The target is a DUF2635 domain-containing protein from Pseudomonas.

Target sequence: MRIYPSPGLLVRDPVKRDFLPELGREVPDGDIYWSRQLNSNDVTLDPPAPEASVPAKVEKTKAIEGSDRQ

Starting antibody Fv, numbered sequentially along its heavy (H:) and light (L:) chains: VH: QVQLVQSGPEVKKPGASVKVSCKASGYIVSENVSSWVRQAPGQGLEWLGWIYSGYGMINYAQKFQGRVTMTTDTSTSTASMELRSLRSDDTAVYYCARVILIDRPFSGSLVLGGLDPWGQGTLVTVSS VL: DIQMTQSPVSLSASVGDRVTITCRASQSVRSLLNWYQQKPGRAPKLLIYYASNLLTGGPSRFSGRGSETEFSLTISSLQPEDFATYYCQQTGSSPWTFGQGTKLEIK

Computed backbone of the complex, before any changes:
């Protein structure tokens, strides 16, 4: 299943030791941790609105900024 | 104590770029979220974005996407914001601030809370 | 974008008065709403975060209430140092947005 952070939250991923990206992440169906986050509404199955999703390529933006490849 | 001190005022021409720096003391800049907000003369507050550099996370307001770059330098304890392709309506006081992260019990998430503290502000004037 | 609408835009009051300022969101922001005080020529100061939490060390005469789309800031007994402009701000959606401000003036 693909999950997304609920707006206004930084949602921890305990396996990757990072935060769930705005454009979401594929996780195993039936995962106990992610099922708990769904039940608490900390994550959602609903993708972000199209305008909100444009700035969410943070990892690519950081890689470009970290490489100083302007 | 926790404090943010910003770089001095800037005067720029349209089409130029400006970089405002914000030195943090009392906390590690890469382990915290920094946000930038501006206020045009006599106007309200406008958010530009936030950066959480320890996790490679950045969120820019869509209005500034493509014109703004936010960075941090942990060795100098500095957050920076660069705004490119300046126009006269970019004339404003630019503030850096720390985002309060609210850790909720029994939750796997942090709430992005209010802005505290704020830097003293940096006036950027864009005129021909 | 979520629009934040403050009421009133300006307000005249006397020292000792009870003052309430409201903030309305165009969509639910749950409890992700903050209140700031700003005096002329100075940076804003956080008063209330997460709708109702007074910042540690802040004056107890300030309180925040509300959730979803309707919020209020109350000053129980106005002091001379409280004459300022007040802003609400939501962090429940990008872009983060501020109300237009409420200017509180001495009567």
């Amino acid at each position: 299943m693909r999950i997304y952070p609920s707006p206004g939250l930084l949602v921890r991923d305990p396996v990757k030791r990072d935060f769930l990206p705005e454009l979401g992440r594929e996780v195993p169906d039936g995962d106990i941790y992610w099922s708990r986050q769904l039940n608490s509404n900390d994550v959602t199955l609903d993708p972000p609105a199209p305008e909100a999703s444009v700035p969410a390529k943070v990892e690519k933006t950081k890689a470009i900024e970290g490489s100083d490849r302007q | 104590q926790v404090q943010l001190v910003q770089s001095g005022p800037e005067v720029k021409k349209p089409g130029a770029s400006v970089k405002v720096s914000c030195k943090a003391s009392g906390y590690i800049v890469s382990e915290n979220v920094s946000s930038w907000v501006r206020q045009a003369p006599g106007q309200g507050l406008e958010w530009l974005g936030w950066i959480y550099s320890g996790y490679g996370m950045i969120n820019y307001a869509q209005k500034f996407q493509g014109r703004v770059t936010m960075t941090t330098d942990t060795s100098t304890s500095t957050a920076s914001m660069e705004l490119r392709s300046l126009r006269s309506d970019d004339t404003a006081v630019y503030y850096c601030a720390r985002v309060i992260l609210i850790d909720r019990p029994f939750s796997g998430s942090l709430v992005l809370g209010g802005l505290d503290p704020w830097g003293q502000g940096t006036l950027v004037t864009v005129s021909s | 974008d979520i629009q934040m609408t403050q009421s009133p835009v300006s307000l005249s009051a006397s020292v000792g008065d009870r003052v309430t300022i409201t903030c309305r969101a165009s969509q639910s922001v749950r409890s992700l709403l903050n209140w700031y005080q700003q005096k002329p020529g100075r940076a804003p100061k956080l008063l209330i975060y997460y709708a109702s939490n007074l910042l540690t060390g802040g004056p107890s005469r300030f309180s925040g209430r509300g959730s979803e789309t309707e919020f209020s800031l109350t000053i129980s007994s106005l002091q001379p140092e409280d004459f300022a402009t007040y802003y609400c701000q939501q962090t429940g959606s990008s872009p983060w947005t501020f109300g237009q401000g409420t200017k509180l003036e001495i009567k």

None of these binders has been made or tested; all structures and binding effects are predictions.

## Design 1: H:Gly56Ser

H:Gly56, in CDR-H2, only grazes the target's Val58 and Glu59 (target residues carry no prefix). Think of H:Gly56Ser as a neutral mutation for predicted binding. The serine finds no steady partner, so its hydroxyl probably adds little. The starting design stays.

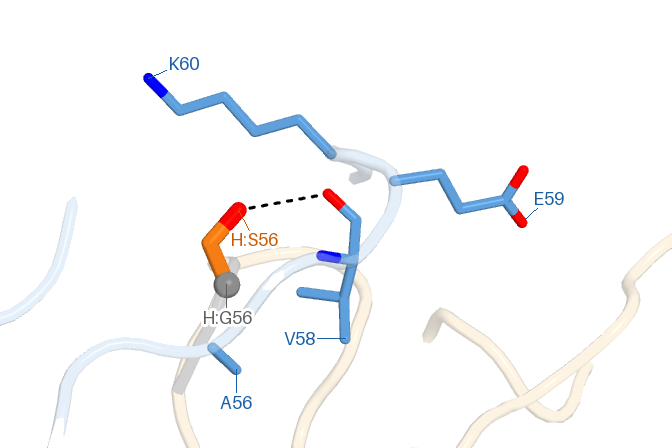
H:Gly56Ser near Val58 and Glu59, with old side chains gray, new ones orange and target residues blue. These views use one predicted model apiece and draw its polar contacts as dashes; the description keeps to bonds found in a majority of the models.

## Design 2: H:Leu110Phe, H:Val111Gly and H:Leu112Tyr

In CDR-H3, H:Leu110 and H:Leu112 form backbone hydrogen bonds with Leu10 and Gly8. H:Leu110 also leans on Arg12 and Phe19, H:Val111 on Leu9, and H:Leu112 on Gly8 and Leu10.

Versus the starting design, this variant is predicted to be the weaker binder. Both aromatics keep the backbone bonds, but glycine leaves Leu9 largely uncovered. That lost hydrophobic contact is a plausible cause, though the bulkier rings could contribute.

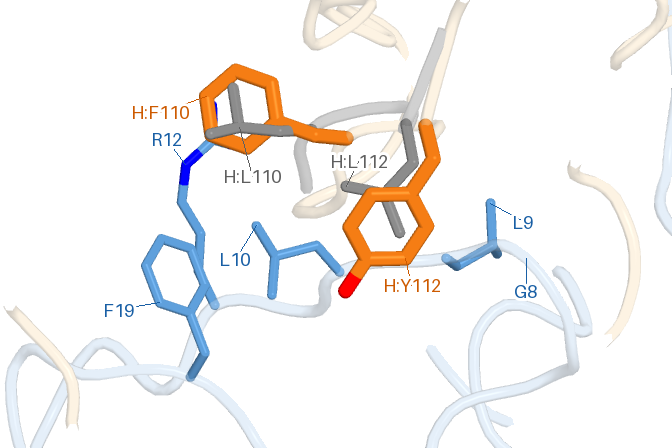
H:Leu110Phe and H:Leu112Tyr with Gly8, Leu9, Leu10, Arg12 and Phe19.

## Design 3: H:Val33Pro

H:Val33, in CDR-H1, has no steady contact with the target. Judged against the starting design, the variant's modelled hold is neither firmer nor looser. Proline makes no lasting contact either, and the loop seems to tolerate its rigidity. The valine stays.

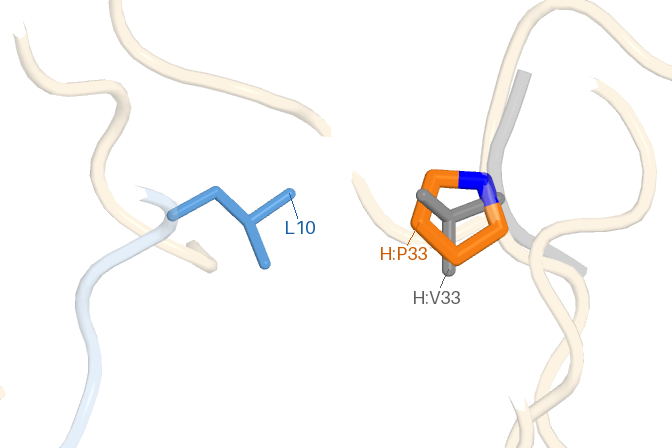
H:Val33Pro near Leu10.

## Design 4: H:Arg104Lys

H:Arg104, in CDR-H3, forms a salt bridge with Asp42. On its own, H:Arg104Lys is expected to bind the target more tightly than the starting design.

Lysine keeps the salt bridge and also nestles against Leu9 and Asp42. Its slim, flexible chain may fit here better than arginine's broad tip. This becomes the best design so far.

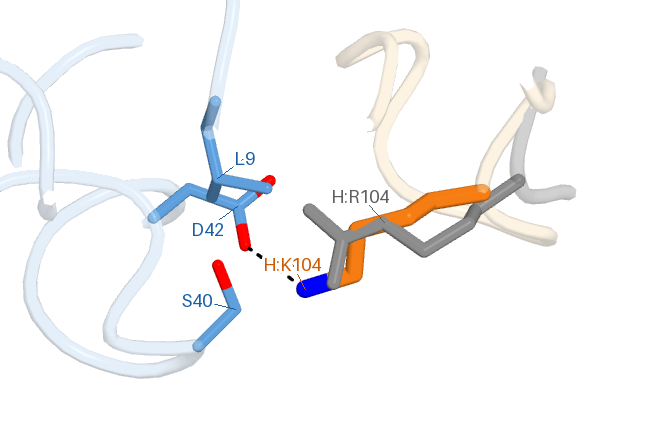
H:Arg104Lys with Leu9, Ser40 and Asp42.

## Design 5: H:Leu112Met

H:Leu112 bonds to the Gly8 backbone and rests against Gly8 and Leu10. Think of H:Leu112Met as an even trade in predicted binding. Methionine retains the backbone bond and the Leu10 contact, suggesting that a similarly sized hydrophobic chain can do the job. The leucine stays.

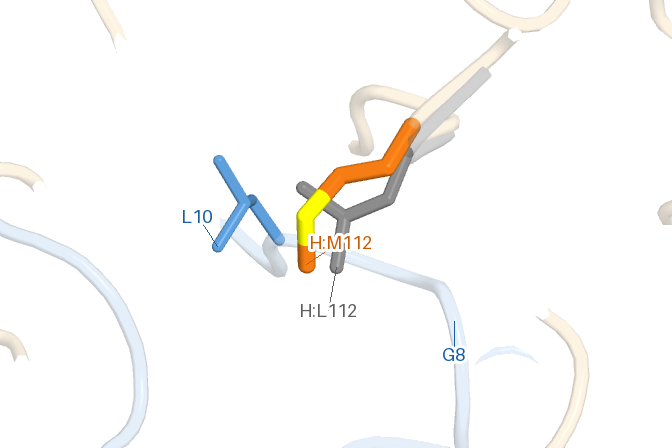
H:Leu112Met with Gly8 and Leu10.

## Design 6: H:Gly56Leu, H:Arg98Gln and H:Leu101Val

H:Gly56 and H:Arg98 have no steady target contacts, and H:Leu101 just brushes Leu10. Versus the best design so far, the variant is computed to be the weaker binder.

H:Leu56 reaches Ile64, while H:Gln98 and H:Val101 make no steady contact. The contacts don't explain the decline, which may come from altered loop shape.

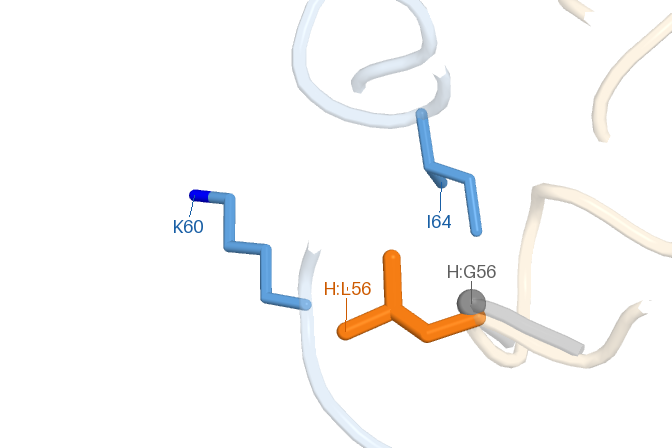
H:Gly56Leu near Lys60 and Ile64.

## Design 7: H:Leu101Trp, H:Lys104Asn and L:Leu32Tyr

H:Leu101 lightly touches Leu10, H:Lys104 contacts Leu9 and pairs with Asp42, and L:Leu32 skims Pro7 and Gly8. Judged against the best design so far, this variant's predicted hold is far looser.

The tryptophan meets Arg12 and Phe19, the tyrosine meets Leu9, and both tyrosine and asparagine hydrogen-bond to Asp42. But the salt bridge is gone, as are the backbone hydrogen bonds of H:Gly108 to Arg12 and H:Leu110 to Leu10. The larger rings may push CDR-H3 out of place.

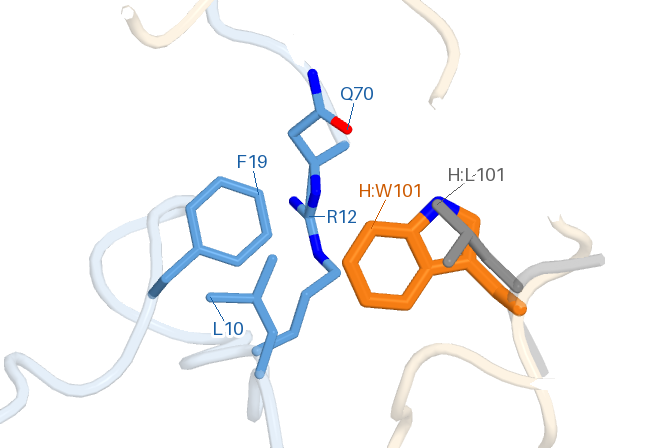
H:Leu101Trp with Leu10, Arg12 and Phe19.

## Design 8: H:Tyr52Val and H:Gly108Ile

H:Tyr52 lies against Leu10 and Phe19, and the H:Gly108 backbone hydrogen-bonds to Arg12. The variant is expected to bind less tightly than the best design so far.

Valine still reaches both partners and isoleucine adds contact with Arg12, but H:Leu110 loses Phe19. Thinner coverage of that ring may be the cost, or the loop may need glycine's flexibility.

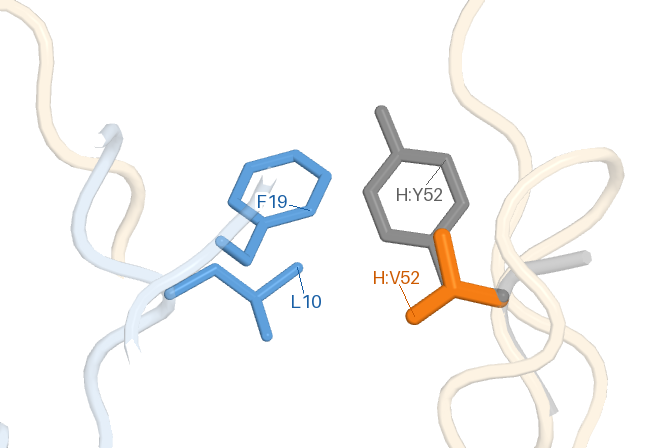
H:Tyr52Val with Leu10 and Phe19.

## Design 9: H:Ile102His and H:Lys104Asn

H:Ile102 has no steady partner, while H:Lys104 engages Leu9 and Asp42. Think of this pair as a downgrade to predicted binding.

The histidine makes no lasting contact, and the short, neutral asparagine hardly reaches either of lysine's partners. As in design 7, losing the salt bridge is a likely factor, although neither design isolates it.

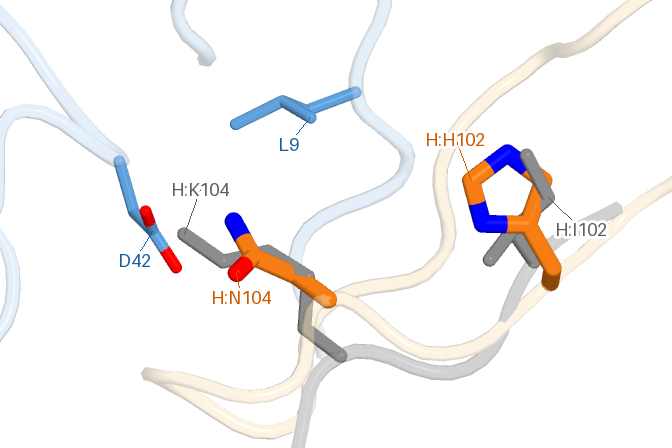
H:Lys104Asn and H:Ile102His, with Leu9 and Asp42.

## Design 10: L:Leu32Met

L:Leu32, in CDR-L1, has only glancing contact with Pro7 and Gly8. Versus the best design so far, L:Leu32Met is predicted to be an equally good binder. The longer methionine settles against Gly8 and Leu9, but that apparently adds too little to matter. It is not carried forward here.

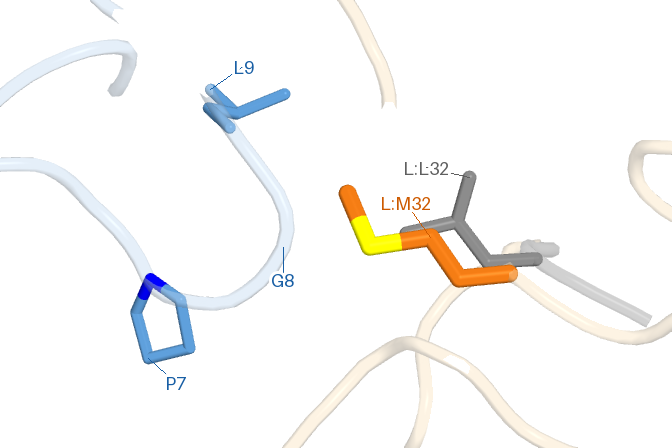
L:Leu32Met with Pro7, Gly8 and Leu9.

## Design 11: H:Tyr55Gln and H:Leu101Ile

H:Tyr55 covers Asp18 and Phe19, and H:Leu101 grazes Leu10. Judged against the best design so far, the modelled hold is much looser.

Glutamine keeps only Phe19, and isoleucine has no steady contact. CDR-H3 also loses packing against Gly8, Leu9 and Val11. The tyrosine's broad ring may help seat the antibody, though either mutation could be responsible.

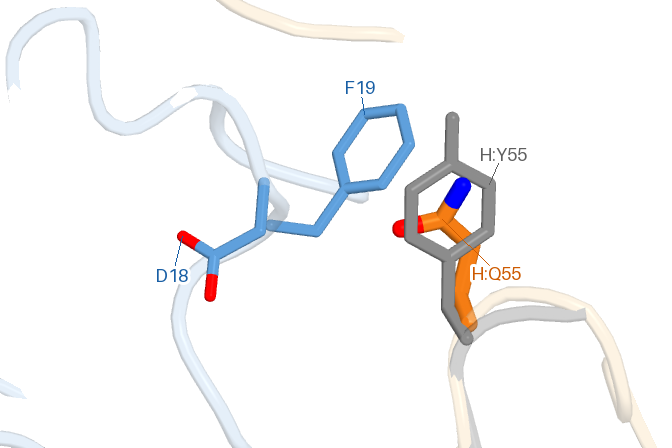
H:Tyr55Gln with Asp18 and Phe19.

## Design 12: H:Phe106Gly and H:Gly113Thr

Neither H:Phe106 nor H:Gly113, both in CDR-H3, touches the target steadily. Together, these mutations are expected to give tighter binding than the best design so far.

The new residues make no steady contacts either, but H:Lys104 gains a hydrogen bond to the Ser40 backbone, while H:Leu112 loses its packing against Gly8. The benefit is probably indirect, through loop shape. Both mutations are carried forward.

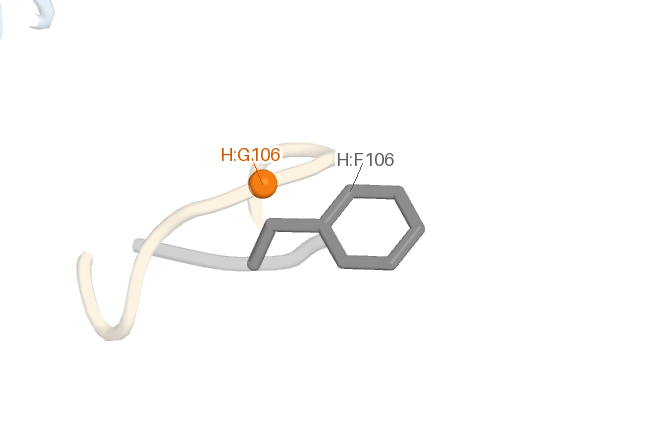
H:Phe106Gly, with no target residue close enough to draw.

## Design 13: H:Ser109Thr and H:Leu110Asp

H:Ser109 touches Val11 and hydrogen-bonds to Asp42. H:Leu110 bonds to the Leu10 backbone and lies against Arg12 and Phe19. Think of this pair as a large downgrade to predicted binding.

Threonine keeps serine's contacts, and aspartate forms a salt bridge with Arg12. However, position 110 loses Phe19, and H:Gly108 loses its bond to Arg12. A charge amid hydrophobic residues probably costs more than the salt bridge repays.

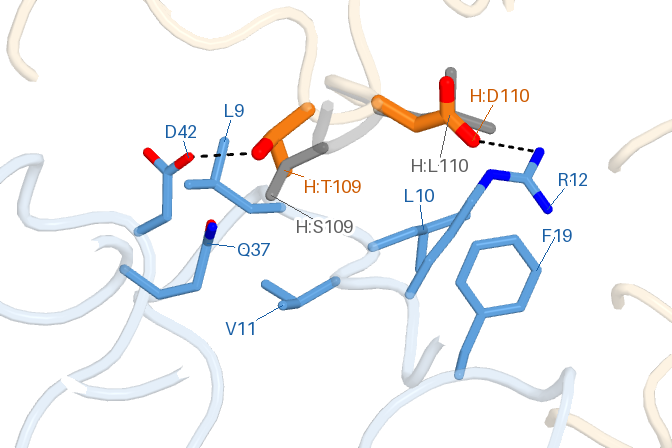
H:Ser109Thr and H:Leu110Asp with Leu10, Val11, Arg12, Phe19 and Asp42.

## Design 14: H:Ser109Asp and H:Leu110Val

Again, H:Ser109 starts out against Val11 and Asp42, and H:Leu110 against Leu10, Arg12 and Phe19. Versus the best design so far, this variant is computed to be the weaker binder.

The aspartate hydrogen-bonds to Gln37 and the Arg12 backbone, but sits close to Asp42, where like charges probably repel. Valine keeps Phe19 but no longer reaches Arg12, and H:Lys104 loses its bond to Ser40.

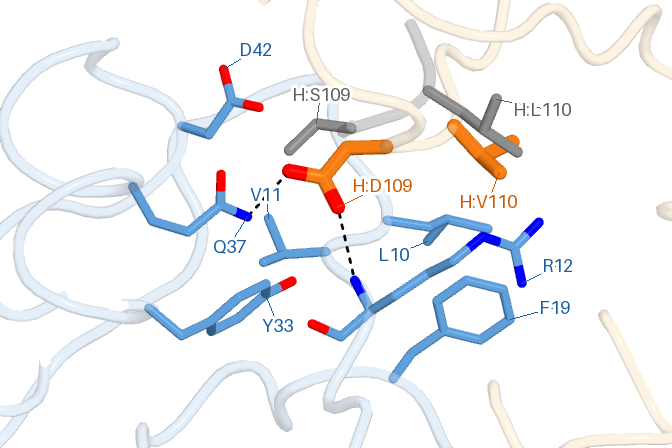
H:Ser109Asp and H:Leu110Val with Leu10, Arg12, Phe19, Gln37 and Asp42.

## Design 15: H:Tyr55Leu, H:Leu112Thr and L:Gly92Gln

H:Tyr55 covers Asp18 and Phe19, H:Leu112 engages Gly8 and Leu10, and L:Gly92 brushes Pro7. Judged against the best design so far, the predicted hold is far looser.

The variant cannot be placed reliably on the target, so its contacts are unknown. Replacing H:Tyr55 also accompanied a steep drop in design 11, making it one suspect.

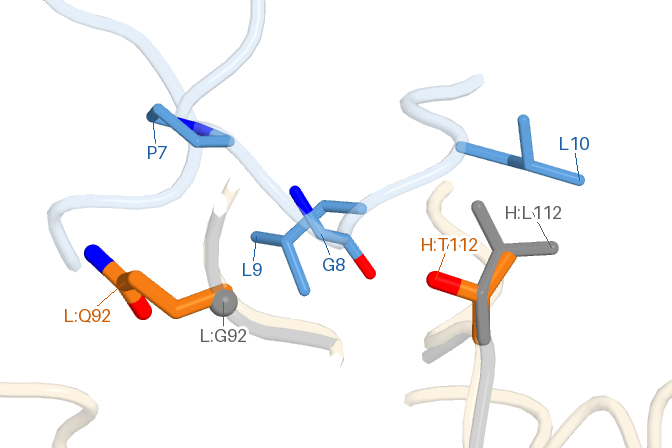
H:Leu112Thr and L:Gly92Gln laid onto the earlier design's pose, beside Pro7, Gly8, Leu9 and Leu10.

## Design 16: H:Val111Leu, H:Leu112Ser and L:Arg30Lys

H:Val111 rests on Leu9, H:Leu112 bonds to Gly8 and touches Leu10, and L:Arg30 hydrogen-bonds to the Pro7 backbone. This variant is expected to bind less tightly than the best design so far.

H:Leu111 keeps Leu9, but the serine gives up both the Gly8 bond and Leu10, and the lysine lets go of Pro7. Losing these anchors likely loosens this end of the interface.

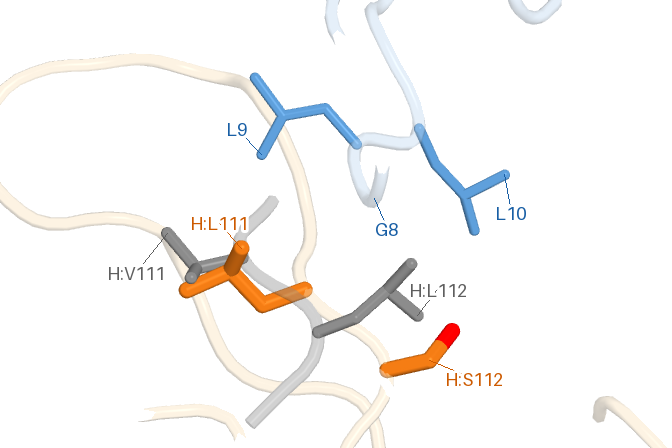
H:Val111Leu and H:Leu112Ser with Gly8, Leu9 and Leu10.

## Design 17: H:Asn59His, H:Val111Ile and L:Leu32Met

H:Asn59 only grazes Glu22, H:Val111 rests on Leu9, and L:Leu32 skims Pro7 and Gly8. Think of this trio as an upgrade to predicted binding.

Histidine hydrogen-bonds to Glu22, isoleucine keeps Leu9 covered, and methionine meets Gly8 and Leu9. L:Leu32Met was neutral alone, so the gain may come from the new hydrogen bond, the larger isoleucine or the combination. All three are kept.

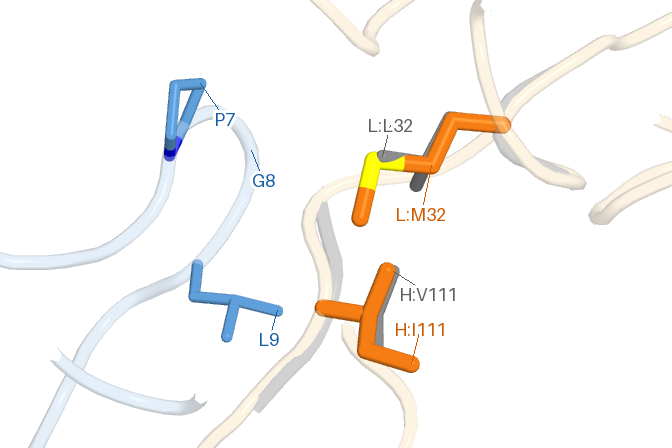
L:Leu32Met and H:Val111Ile with Pro7, Gly8 and Leu9.

## What this target wants

Design 17 is the best overall, with a confidently modelled interface and far better predicted binding than the start. It carries H:Asn59His, H:Arg104Lys, H:Phe106Gly, H:Val111Ile, H:Gly113Thr and L:Leu32Met.

Its sequence: VH: QVQLVQSGPEVKKPGASVKVSCKASGYIVSENVSSWVRQAPGQGLEWLGWIYSGYGMIHYAQKFQGRVTMTTDTSTSTASMELRSLRSDDTAVYYCARVILIDKPGSGSLILTGLDPWGQGTLVTVSS VL: DIQMTQSPVSLSASVGDRVTITCRASQSVRSMLNWYQQKPGRAPKLLIYYASNLLTGGPSRFSGRGSETEFSLTISSLQPEDFATYYCQQTGSSPWTFGQGTKLEIK

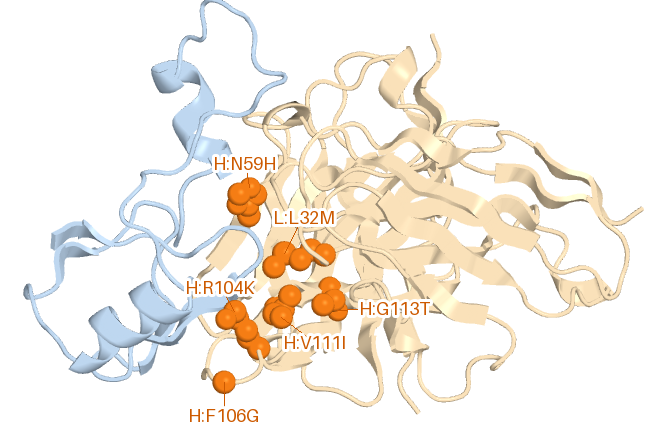
The final complex, with the target pale blue, the binder pale orange and side chains that differ from the start as orange spheres.

The predictions favor a CDR-H3 that runs along the target from Gly8 to Arg12, held by backbone hydrogen bonds from H:Gly108, H:Leu110 and H:Leu112. They favor medium-sized hydrophobic side chains at H:110, H:111 and H:112 to cover Phe19, Leu9 and Leu10, backed by tyrosines at H:52 and H:55.

Around Asp42, they favor lysine at H:104 and a small hydroxyl side chain at H:109. At the edges, the best design has histidine at H:59 for Glu22 and arginine at L:30 for the Pro7 backbone.

Mostly on the evidence of combined mutations, they argue against acidic residues at H:109 or H:110, removing the charge at H:104, replacing H:Tyr55, and shrinking H:111 or H:112. New contacts seem to be worth little when they cost the backbone bonds that hold the loop in place.